Minibinder variants against the bacillithiol system redox-active protein YtxJ

The starting design is an 84-residue minibinder that rests three helices against YtxJ from Bacteroidota. All structures and binding outcomes here are computed predictions, and none comes from an assay.

Target sequence: MSFFKNIFGSSENQNESNIKMDWEPLNHITQLDEIVTLSKEKPVAIFKHSTRCSISRMALKQFENEFDFPEKVTPYFLDLIAFRDISNNIASRFGVQHQSPQLILIKNGKAVYNTSHSDIDAVALKTKV

Starting design: SRVLEMIEYLLNLLKAIVEEAIRTGASEELIEDLKRAYYQFTTQARESPNKERLARYMANHMGMYVDRYRPVFEREYRKFLARQ

Backbone model:
Amino acid sequence: MSFFKNIFGSSENQNESNIKMDWEPLNHITQLDEIVTLSKEKPVAIFKHSTRCSISRMALKQFENEFDFPEKVTPYFLDLIAFRDISNNIASRFGVQHQSPQLILIKNGKAVYNTSHSDIDAVALKTKV
Amino acid sequence: SRVLEMIEYLLNLLKAIVEEAIRTGASEELIEDLKRAYYQFTTQARESPNKERLARYMANHMGMYVDRYRPVFEREYRKFLARQ
């Protein structure tokens, strides 16, 4: 019993707040042009989420729990299963290799940082914005 | 190292969970998700710069399946202890 709680069960039993992030939904290809423009004034972060992947769901929840700096970066949410065309365009437009899940930081219209899977870390992102 | 031994144990455990899911006829969706996780964690075991974060991430992921696959967790834990 206790071994499973110590190793497997305790990692995110946070009784922290239920504060939801104010995600900008990324659901139209034309928003990529808007993101380029917006990123010239305030950095933009794109979180690419796979709704079919338990790793991606866990990464998203962990990022949401740790993100506390909305004044420094505008967070966009992409359901990459529903909007695969947008996901493909991000890879070609910003010159980043597609990963799932993936976090991409855009400044001045360019991807300046990207990370994926267990390396997605809002605290690390905070140091890049 | 202790963290690398934990990662190896967790990979073996996830492999055993995949095998049990197949043996017991779990949905194709669950089996594919578990296989995907195994592949990704195997890659991250080689490539992640922060092995401690990876180990916690893997344990957290597998914790979602403890109730469903408890005998597998207990068996693999006994194997792990026997090797200590």
């Amino acid at each position: 019993m206790s071994f499973f709680k110590n190793i497997f069960g305790s990692s995110e039993n946070q009784n922290e707040s239920n504060i939801k992030m104010d995600w900008e939904p990324l659901n139209h290809i034309t928003q990529l042009d808007e993101i380029v423009t917006l990123s010239k004034e305030k950095p933009v972060a794109i979180f690419k989420h796979s709704t079919r992947c338990s790793i991606s769901r866990m990464a998203l929840k962990q990022f949401e729990n740790e993100f506390d700096f909305p004044e420094k970066v505008t967070p966009y949410f992409l359901d990459l299963i529903a909007f695969r065309d947008i996901s493909n365009n991000i890879a070609s437009r910003f010159g980043v290799q597609h990963q799932s899940p993936q976090l991409i930081l855009i400044k001045n219209g360019k991807a300046v940082y990207n990370t994926s899977h267990s390396d997605i870390d809002a605290v690390a992102l905070k140091t890049k914005v | 190292s202790r963290v690398l031994e934990m990662i190896e144990y967790l990979l073996n455990l996830l492999k055993a969970i995949v095998e049990e899911a197949i043996r017991t006829g779990a949905s194709e969706e669950l089996i594919e998700d578990l296989k995907r996780a195994y592949y990704q964690f195997t890659t991250q075991a080689r490539e992640s710069p922060n092995k401690e974060r990876l180990a916690r991430y893997m344990a957290n992921h597998m914790g979602m399946y403890v109730d469903r696959y408890r005998p597998v967790f207990e068996r693999e834990y006994r194997k792990f202890l026997a090797r200590q």

Binder helices 2 and 3 lie across the target helix carrying Ser54, Ile55 and Met58, and reach the target loop from His117 to Asp121. Binder helices 1 and 3 also meet the target's N-terminal helix, around Phe3, Phe4, Ile7 and Phe8. Each round makes one replacement in the current lead, which is initially the starting design.

Round 1. A37M replaces Ala37 in binder helix 2, which sits against target Ile55. The predicted consequence is greatly weakened binding. The variant cannot be placed on the target with confidence, which suggests there is too little room for a long side chain.

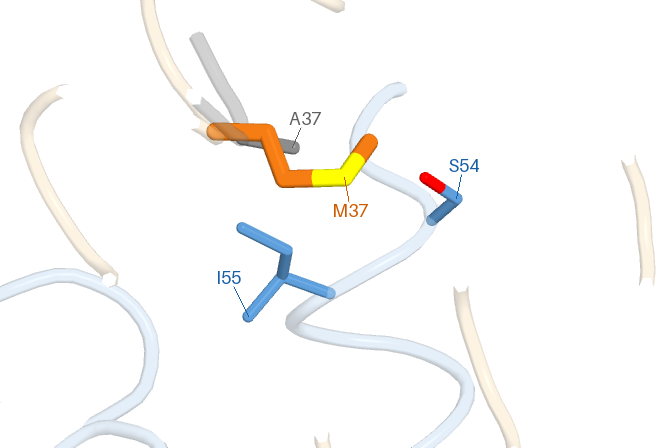
A37M beside target Ser54 and Ile55, with the old side chain gray, the new one orange and target residues blue. Dashes in these pictures mark polar contacts in a single prediction; the text counts only contacts that most of the models share.

Round 2. A59S adds a hydroxyl to Ala59 in binder helix 3, which touches target Ile7 and Phe8. The variant is predicted to roughly preserve affinity. Ser59 only grazes target Phe3 and Phe4. Binder Leu10, Leu13 and Met62 lose target Phe8, but helix 1 picks up target Phe3 and Phe4, which may compensate. The lead is unchanged.

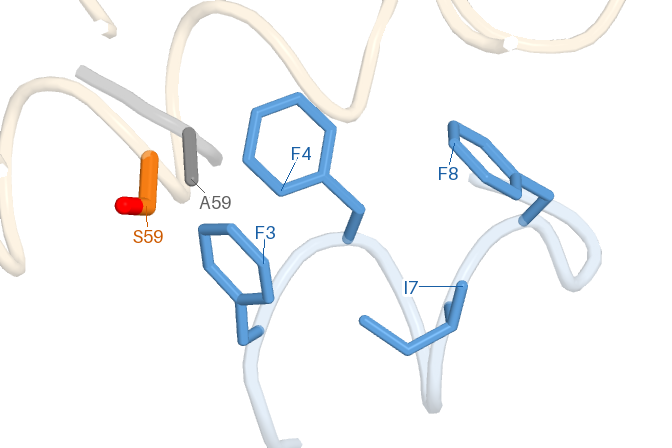
A59S with target Phe3, Phe4, Ile7 and Phe8.

Round 3. H61F replaces His61 in binder helix 3, which hydrogen-bonds to target Ser54 and lies against Ser54, Ile55 and Met58. By the model's reckoning, the variant binds about as well as the current lead. Phenylalanine touches all three residues without the hydrogen bond, so ring packing may be what counts. His61 stays.

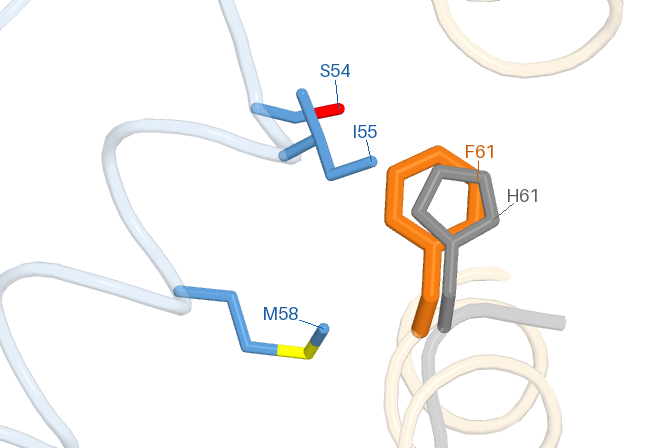
H61F with target Ser54, Ile55 and Met58.

Round 4. A37F puts an aromatic ring where binder Ala37 meets target Ile55. The computed consequence is much weaker binding. No reliable binding arrangement emerges, probably because the ring, like methionine, overfills the space.

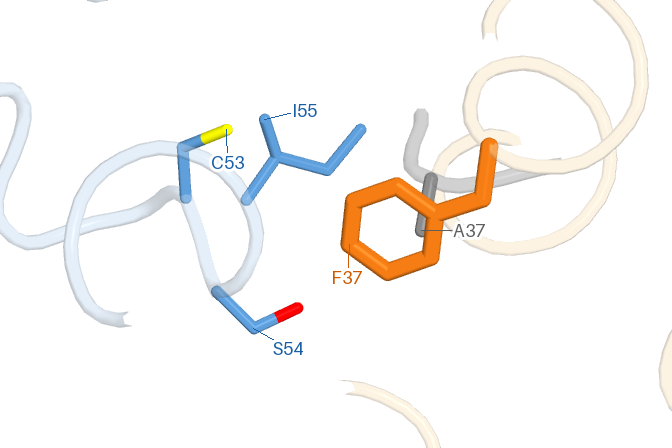
A37F with target Cys53, Ser54 and Ile55.

Round 5. N60K replaces Asn60 in binder helix 3, which contacts target Met58. The variant is predicted to be affinity-enhancing and becomes the current lead. Lys60 still meets Met58, and its longer carbon chain may cover that nonpolar residue better. Other contacts shift too: binder Asp67 gains a hydrogen bond to target Ser11, while binder Gln40 loses one to target His117.

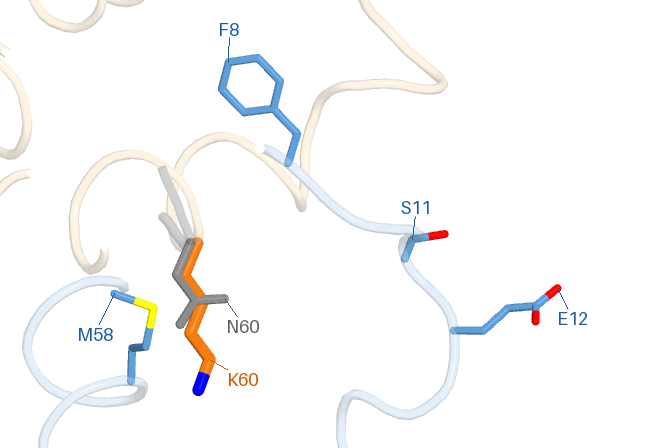
N60K with target Phe8, Ser11, Glu12 and Met58.

Round 6. F41Q replaces Phe41 in binder helix 2, which leans on target Ile55. The model rates the variant about level with the current lead. Gln41 hardly reaches Ile55 and binder Gln40 loses it, but binder Tyr57 regains that contact, perhaps offsetting the loss. Phe41 is retained.

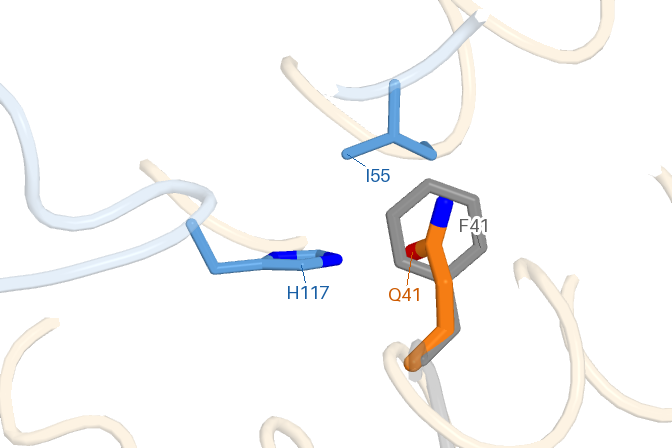
F41Q with target Ile55 and His117.

Round 7. K60A shortens binder Lys60, which lies along target Met58. The predicted consequence is weakened binding. Ala60 only brushes target Gln14 and Met58, and the bond from binder Asp67 to target Ser11 disappears. Reach seems to matter here, and Lys60 stays.

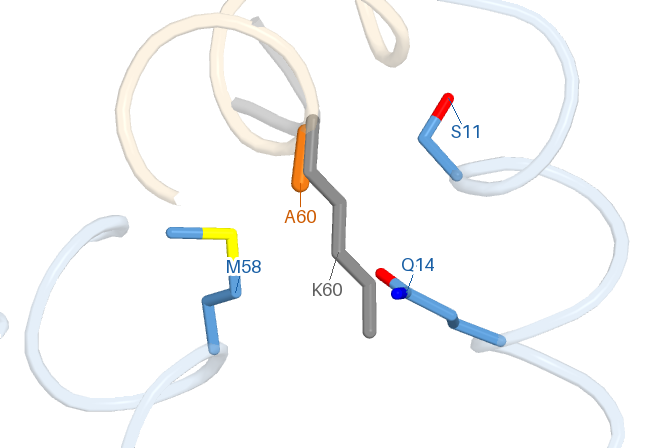
K60A with target Ser11, Gln14 and Met58.

Round 8. R53A replaces Arg53 in binder helix 3, which forms a salt bridge with target Asp121 and hydrogen-bonds to the backbone of target Ser118 and Ile120. The variant is predicted to lower affinity sharply. Ala53 makes no lasting contact, and binder Ser48 and Pro49 lose target Asp119. The arginine likely anchors this whole target loop.

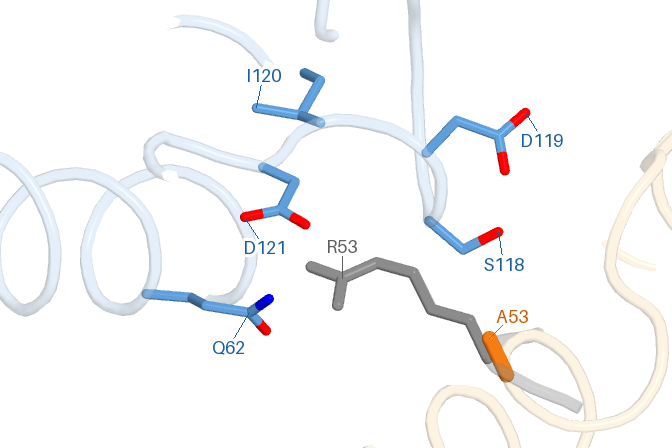
R53A with target Ser118, Asp119, Ile120 and Asp121.

Round 9. D33M replaces Asp33 in binder helix 2, which hydrogen-bonds to both the backbone and side chain of target Ser54. By the model's reckoning, the variant is a far weaker binder than the current lead. Its placement is uncertain, plausibly because methionine cannot reproduce the carboxylate's hydrogen bonds.

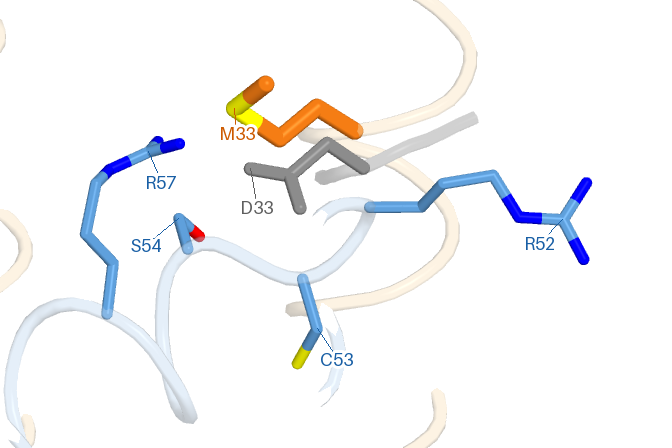
D33M with target Arg52, Cys53, Ser54 and Arg57.

Round 10. H61N replaces binder His61, which in this lead bonds to target Ser54 and touches Met58. The computed consequence is greatly weakened binding, with no dependable model of the complex. Since phenylalanine is tolerated, the loss of ring bulk is a likelier cause than the loss of a hydrogen bond.

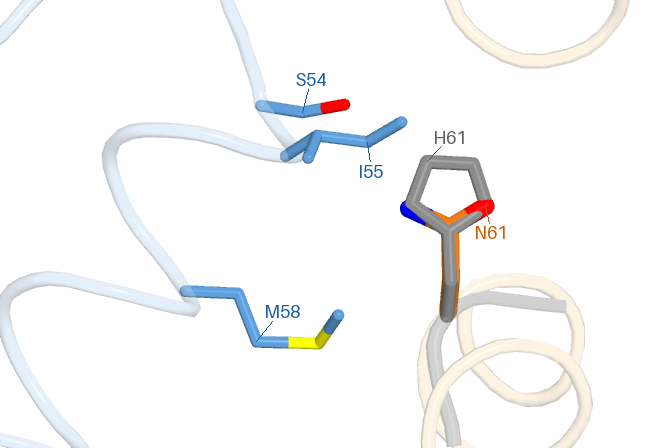
H61N with target Ser54, Ile55 and Met58.

Round 11. Q40I replaces Gln40 in binder helix 2, which rests on target Ile55. The variant is predicted to be strongly affinity-enhancing and becomes the current lead, keeping Lys60. Ile40 contacts both target Ile55 and His117. A branched nonpolar side chain probably fits between them without the cost of burying an amide.

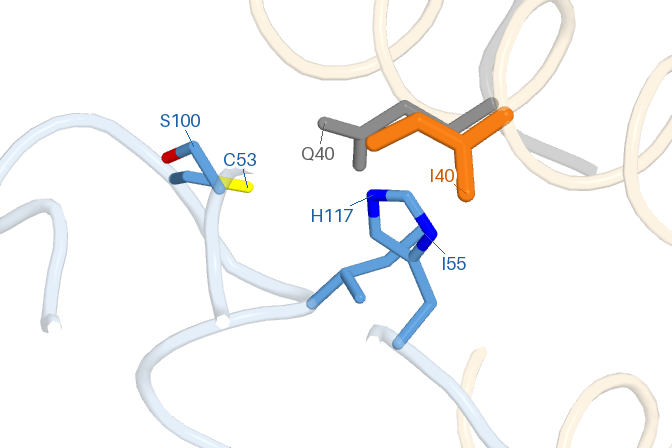
Q40I with target Cys53, Ile55, Ser100 and His117.

Round 12. A37F is tried in the new lead, where binder Ala37 still touches target Ile55. The model rates the variant far weaker than the current lead. Again it has no trustworthy placement, suggesting that the neighboring Ile40 opens no room for a ring.

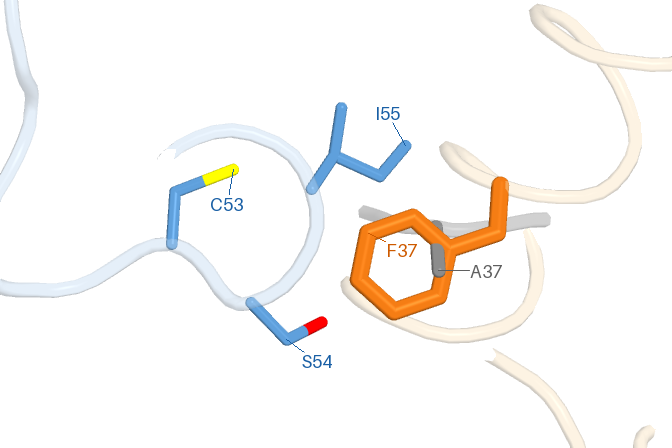
A37F with target Cys53, Ser54 and Ile55.

Round 13. D33Y replaces binder Asp33, the hydrogen-bond partner of target Ser54. The predicted consequence is much weaker binding. The model settles on no clear arrangement. Tyrosine has a hydroxyl, but its bulky ring likely prevents the close geometry that aspartate achieves.

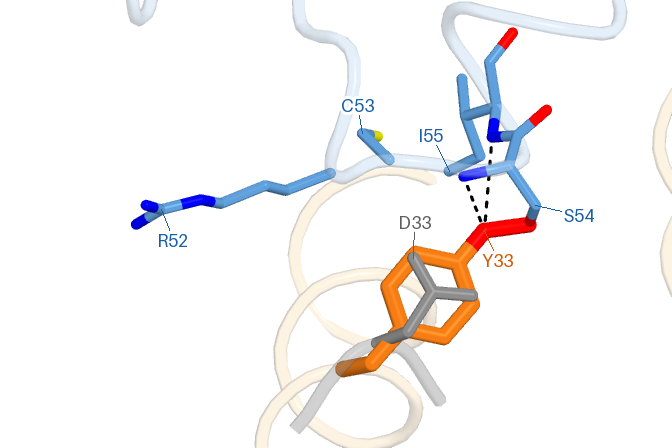
D33Y with target Arg52, Cys53, Ser54 and Ile55.

Round 14. K60E reverses the charge of binder Lys60, which contacts target Met58. The variant is computed to be roughly affinity-preserving. Glu60 keeps the Met58 contact and hydrogen-bonds to target Gln62, while packing around the target's N-terminal helix shifts. Length appears to matter more than the sign of the charge. The lead keeps Lys60.

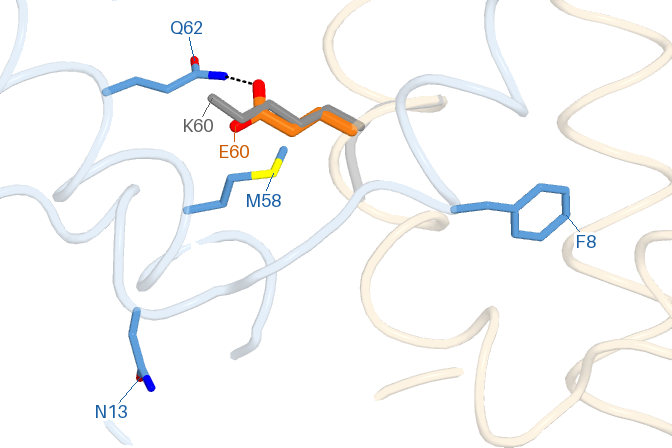
K60E with target Phe8, Asn13, Met58 and Gln62.

Round 15. R53S replaces binder Arg53, which holds target Ser118, Ile120 and Asp121. By the model's reckoning, the variant is a weaker binder than the current lead. Ser53 has no stable contact with the target. Though polar, it is presumably too short to reach the loop, and it cannot form the salt bridge.

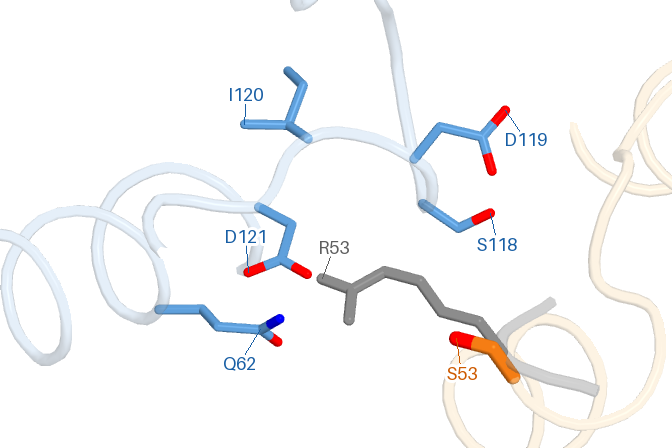
R53S with target Ser118, Asp119, Ile120 and Asp121.

Round 16. R36Y replaces Arg36 in binder helix 2, which touches target Cys53 and bonds to the backbone of target Arg52, close to that residue's positive charge. The predicted consequence is weakened binding. Tyr36 keeps Cys53 and bonds to target His117 and the Ser100 backbone. However, the Arg52 bond goes, binder Gln44 loses target His117, and binder His61 loses target Ile55. These losses may outweigh both the new bonds and the relief of charge repulsion.

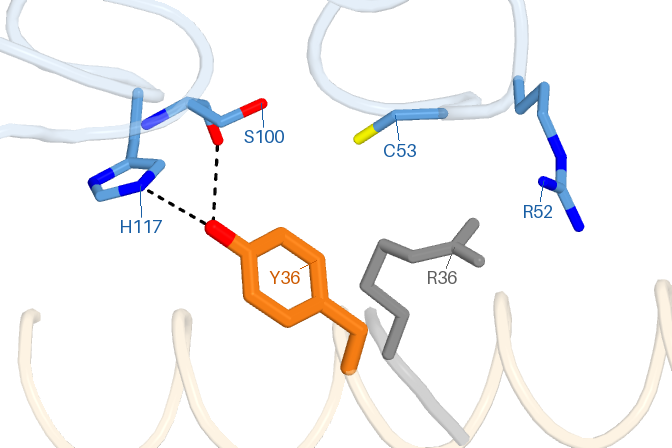
R36Y with target Arg52, Cys53, Ser100 and His117.

Round 17. I40M replaces binder Ile40, which sits against target Ile55 and His117. The variant is predicted to be affinity-lowering. Met40 touches the same residues, so the contacts do not explain the drop. Its more flexible chain may cost more to hold in place.

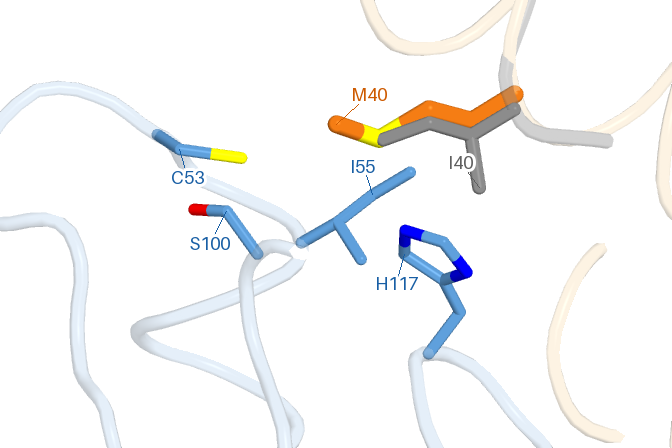
I40M with target Cys53, Ile55, Ser100 and His117.

Round 18. Y57F removes the hydroxyl from Tyr57 in binder helix 3, which bonds to the backbone of target Ile55 and Ala59 and touches target Met58, Ala59 and Ser118. The model rates the variant a stronger binder than the current lead, and it is carried forward. Phe57 keeps that packing and extends it to target Ile55 and Gln62. The hydroxyl's bonds may not have repaid the cost of burying it.

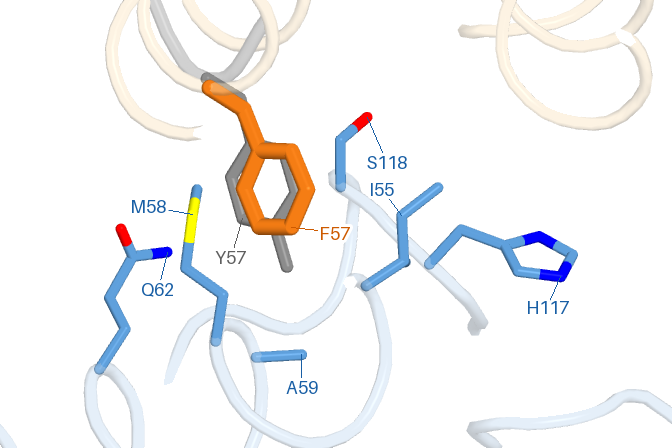
Y57F with target Ile55, Met58, Ala59, Gln62 and Ser118.

Round 19. Y77A replaces Tyr77 in binder helix 3, which contacts target Phe3. The computed consequence is essentially preserved binding. Ala77 touches target Phe3 and Phe4, and binder Tyr9 and Phe80 also pick up Phe3, while binder Met62 loses target Phe8. This region seems able to repack around a smaller residue. The lead keeps Tyr77.

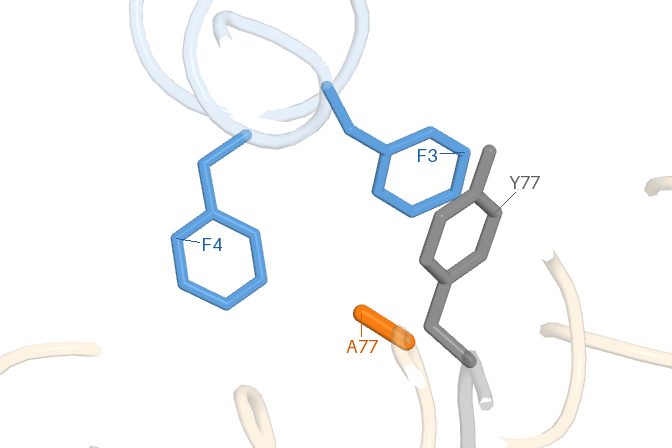
Y77A with target Phe3 and Phe4.

The best design carries N60K, Q40I and Y57F. It is predicted to bind far better than the starting design, and its interface is modelled with confidence.

Final design: SRVLEMIEYLLNLLKAIVEEAIRTGASEELIEDLKRAYYIFTTQARESPNKERLARFMAKHMGMYVDRYRPVFEREYRKFLARQ

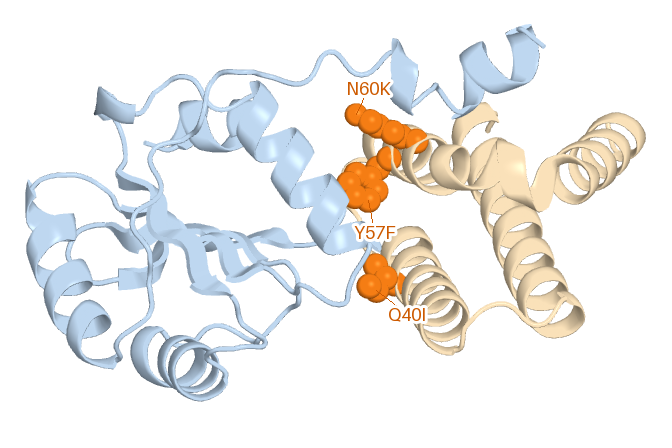
The final complex, with the target pale blue, the binder pale orange and the side chains that differ from the start as orange spheres.

Against this target, the predictions favor close nonpolar packing around target Ile55, Met58 and His117. On the binder, that means branched isoleucine at position 40, phenylalanine at 57, a ring at 61, a long side chain of either charge at 60, and a small alanine at 37. They also favor keeping the polar anchors: binder Asp33 for target Ser54, binder Arg36 for the backbone of target Arg52, and binder Arg53 for target Asp121 and its loop.

Binder positions 41, 59 and 77 tolerate the replacements tried, with no predicted gain. The changes the predictions disfavor are bulk at 37, methionine or tyrosine at 33, short side chains at 53 or 60, asparagine at 61, tyrosine at 36, and a polar or more flexible side chain at 40.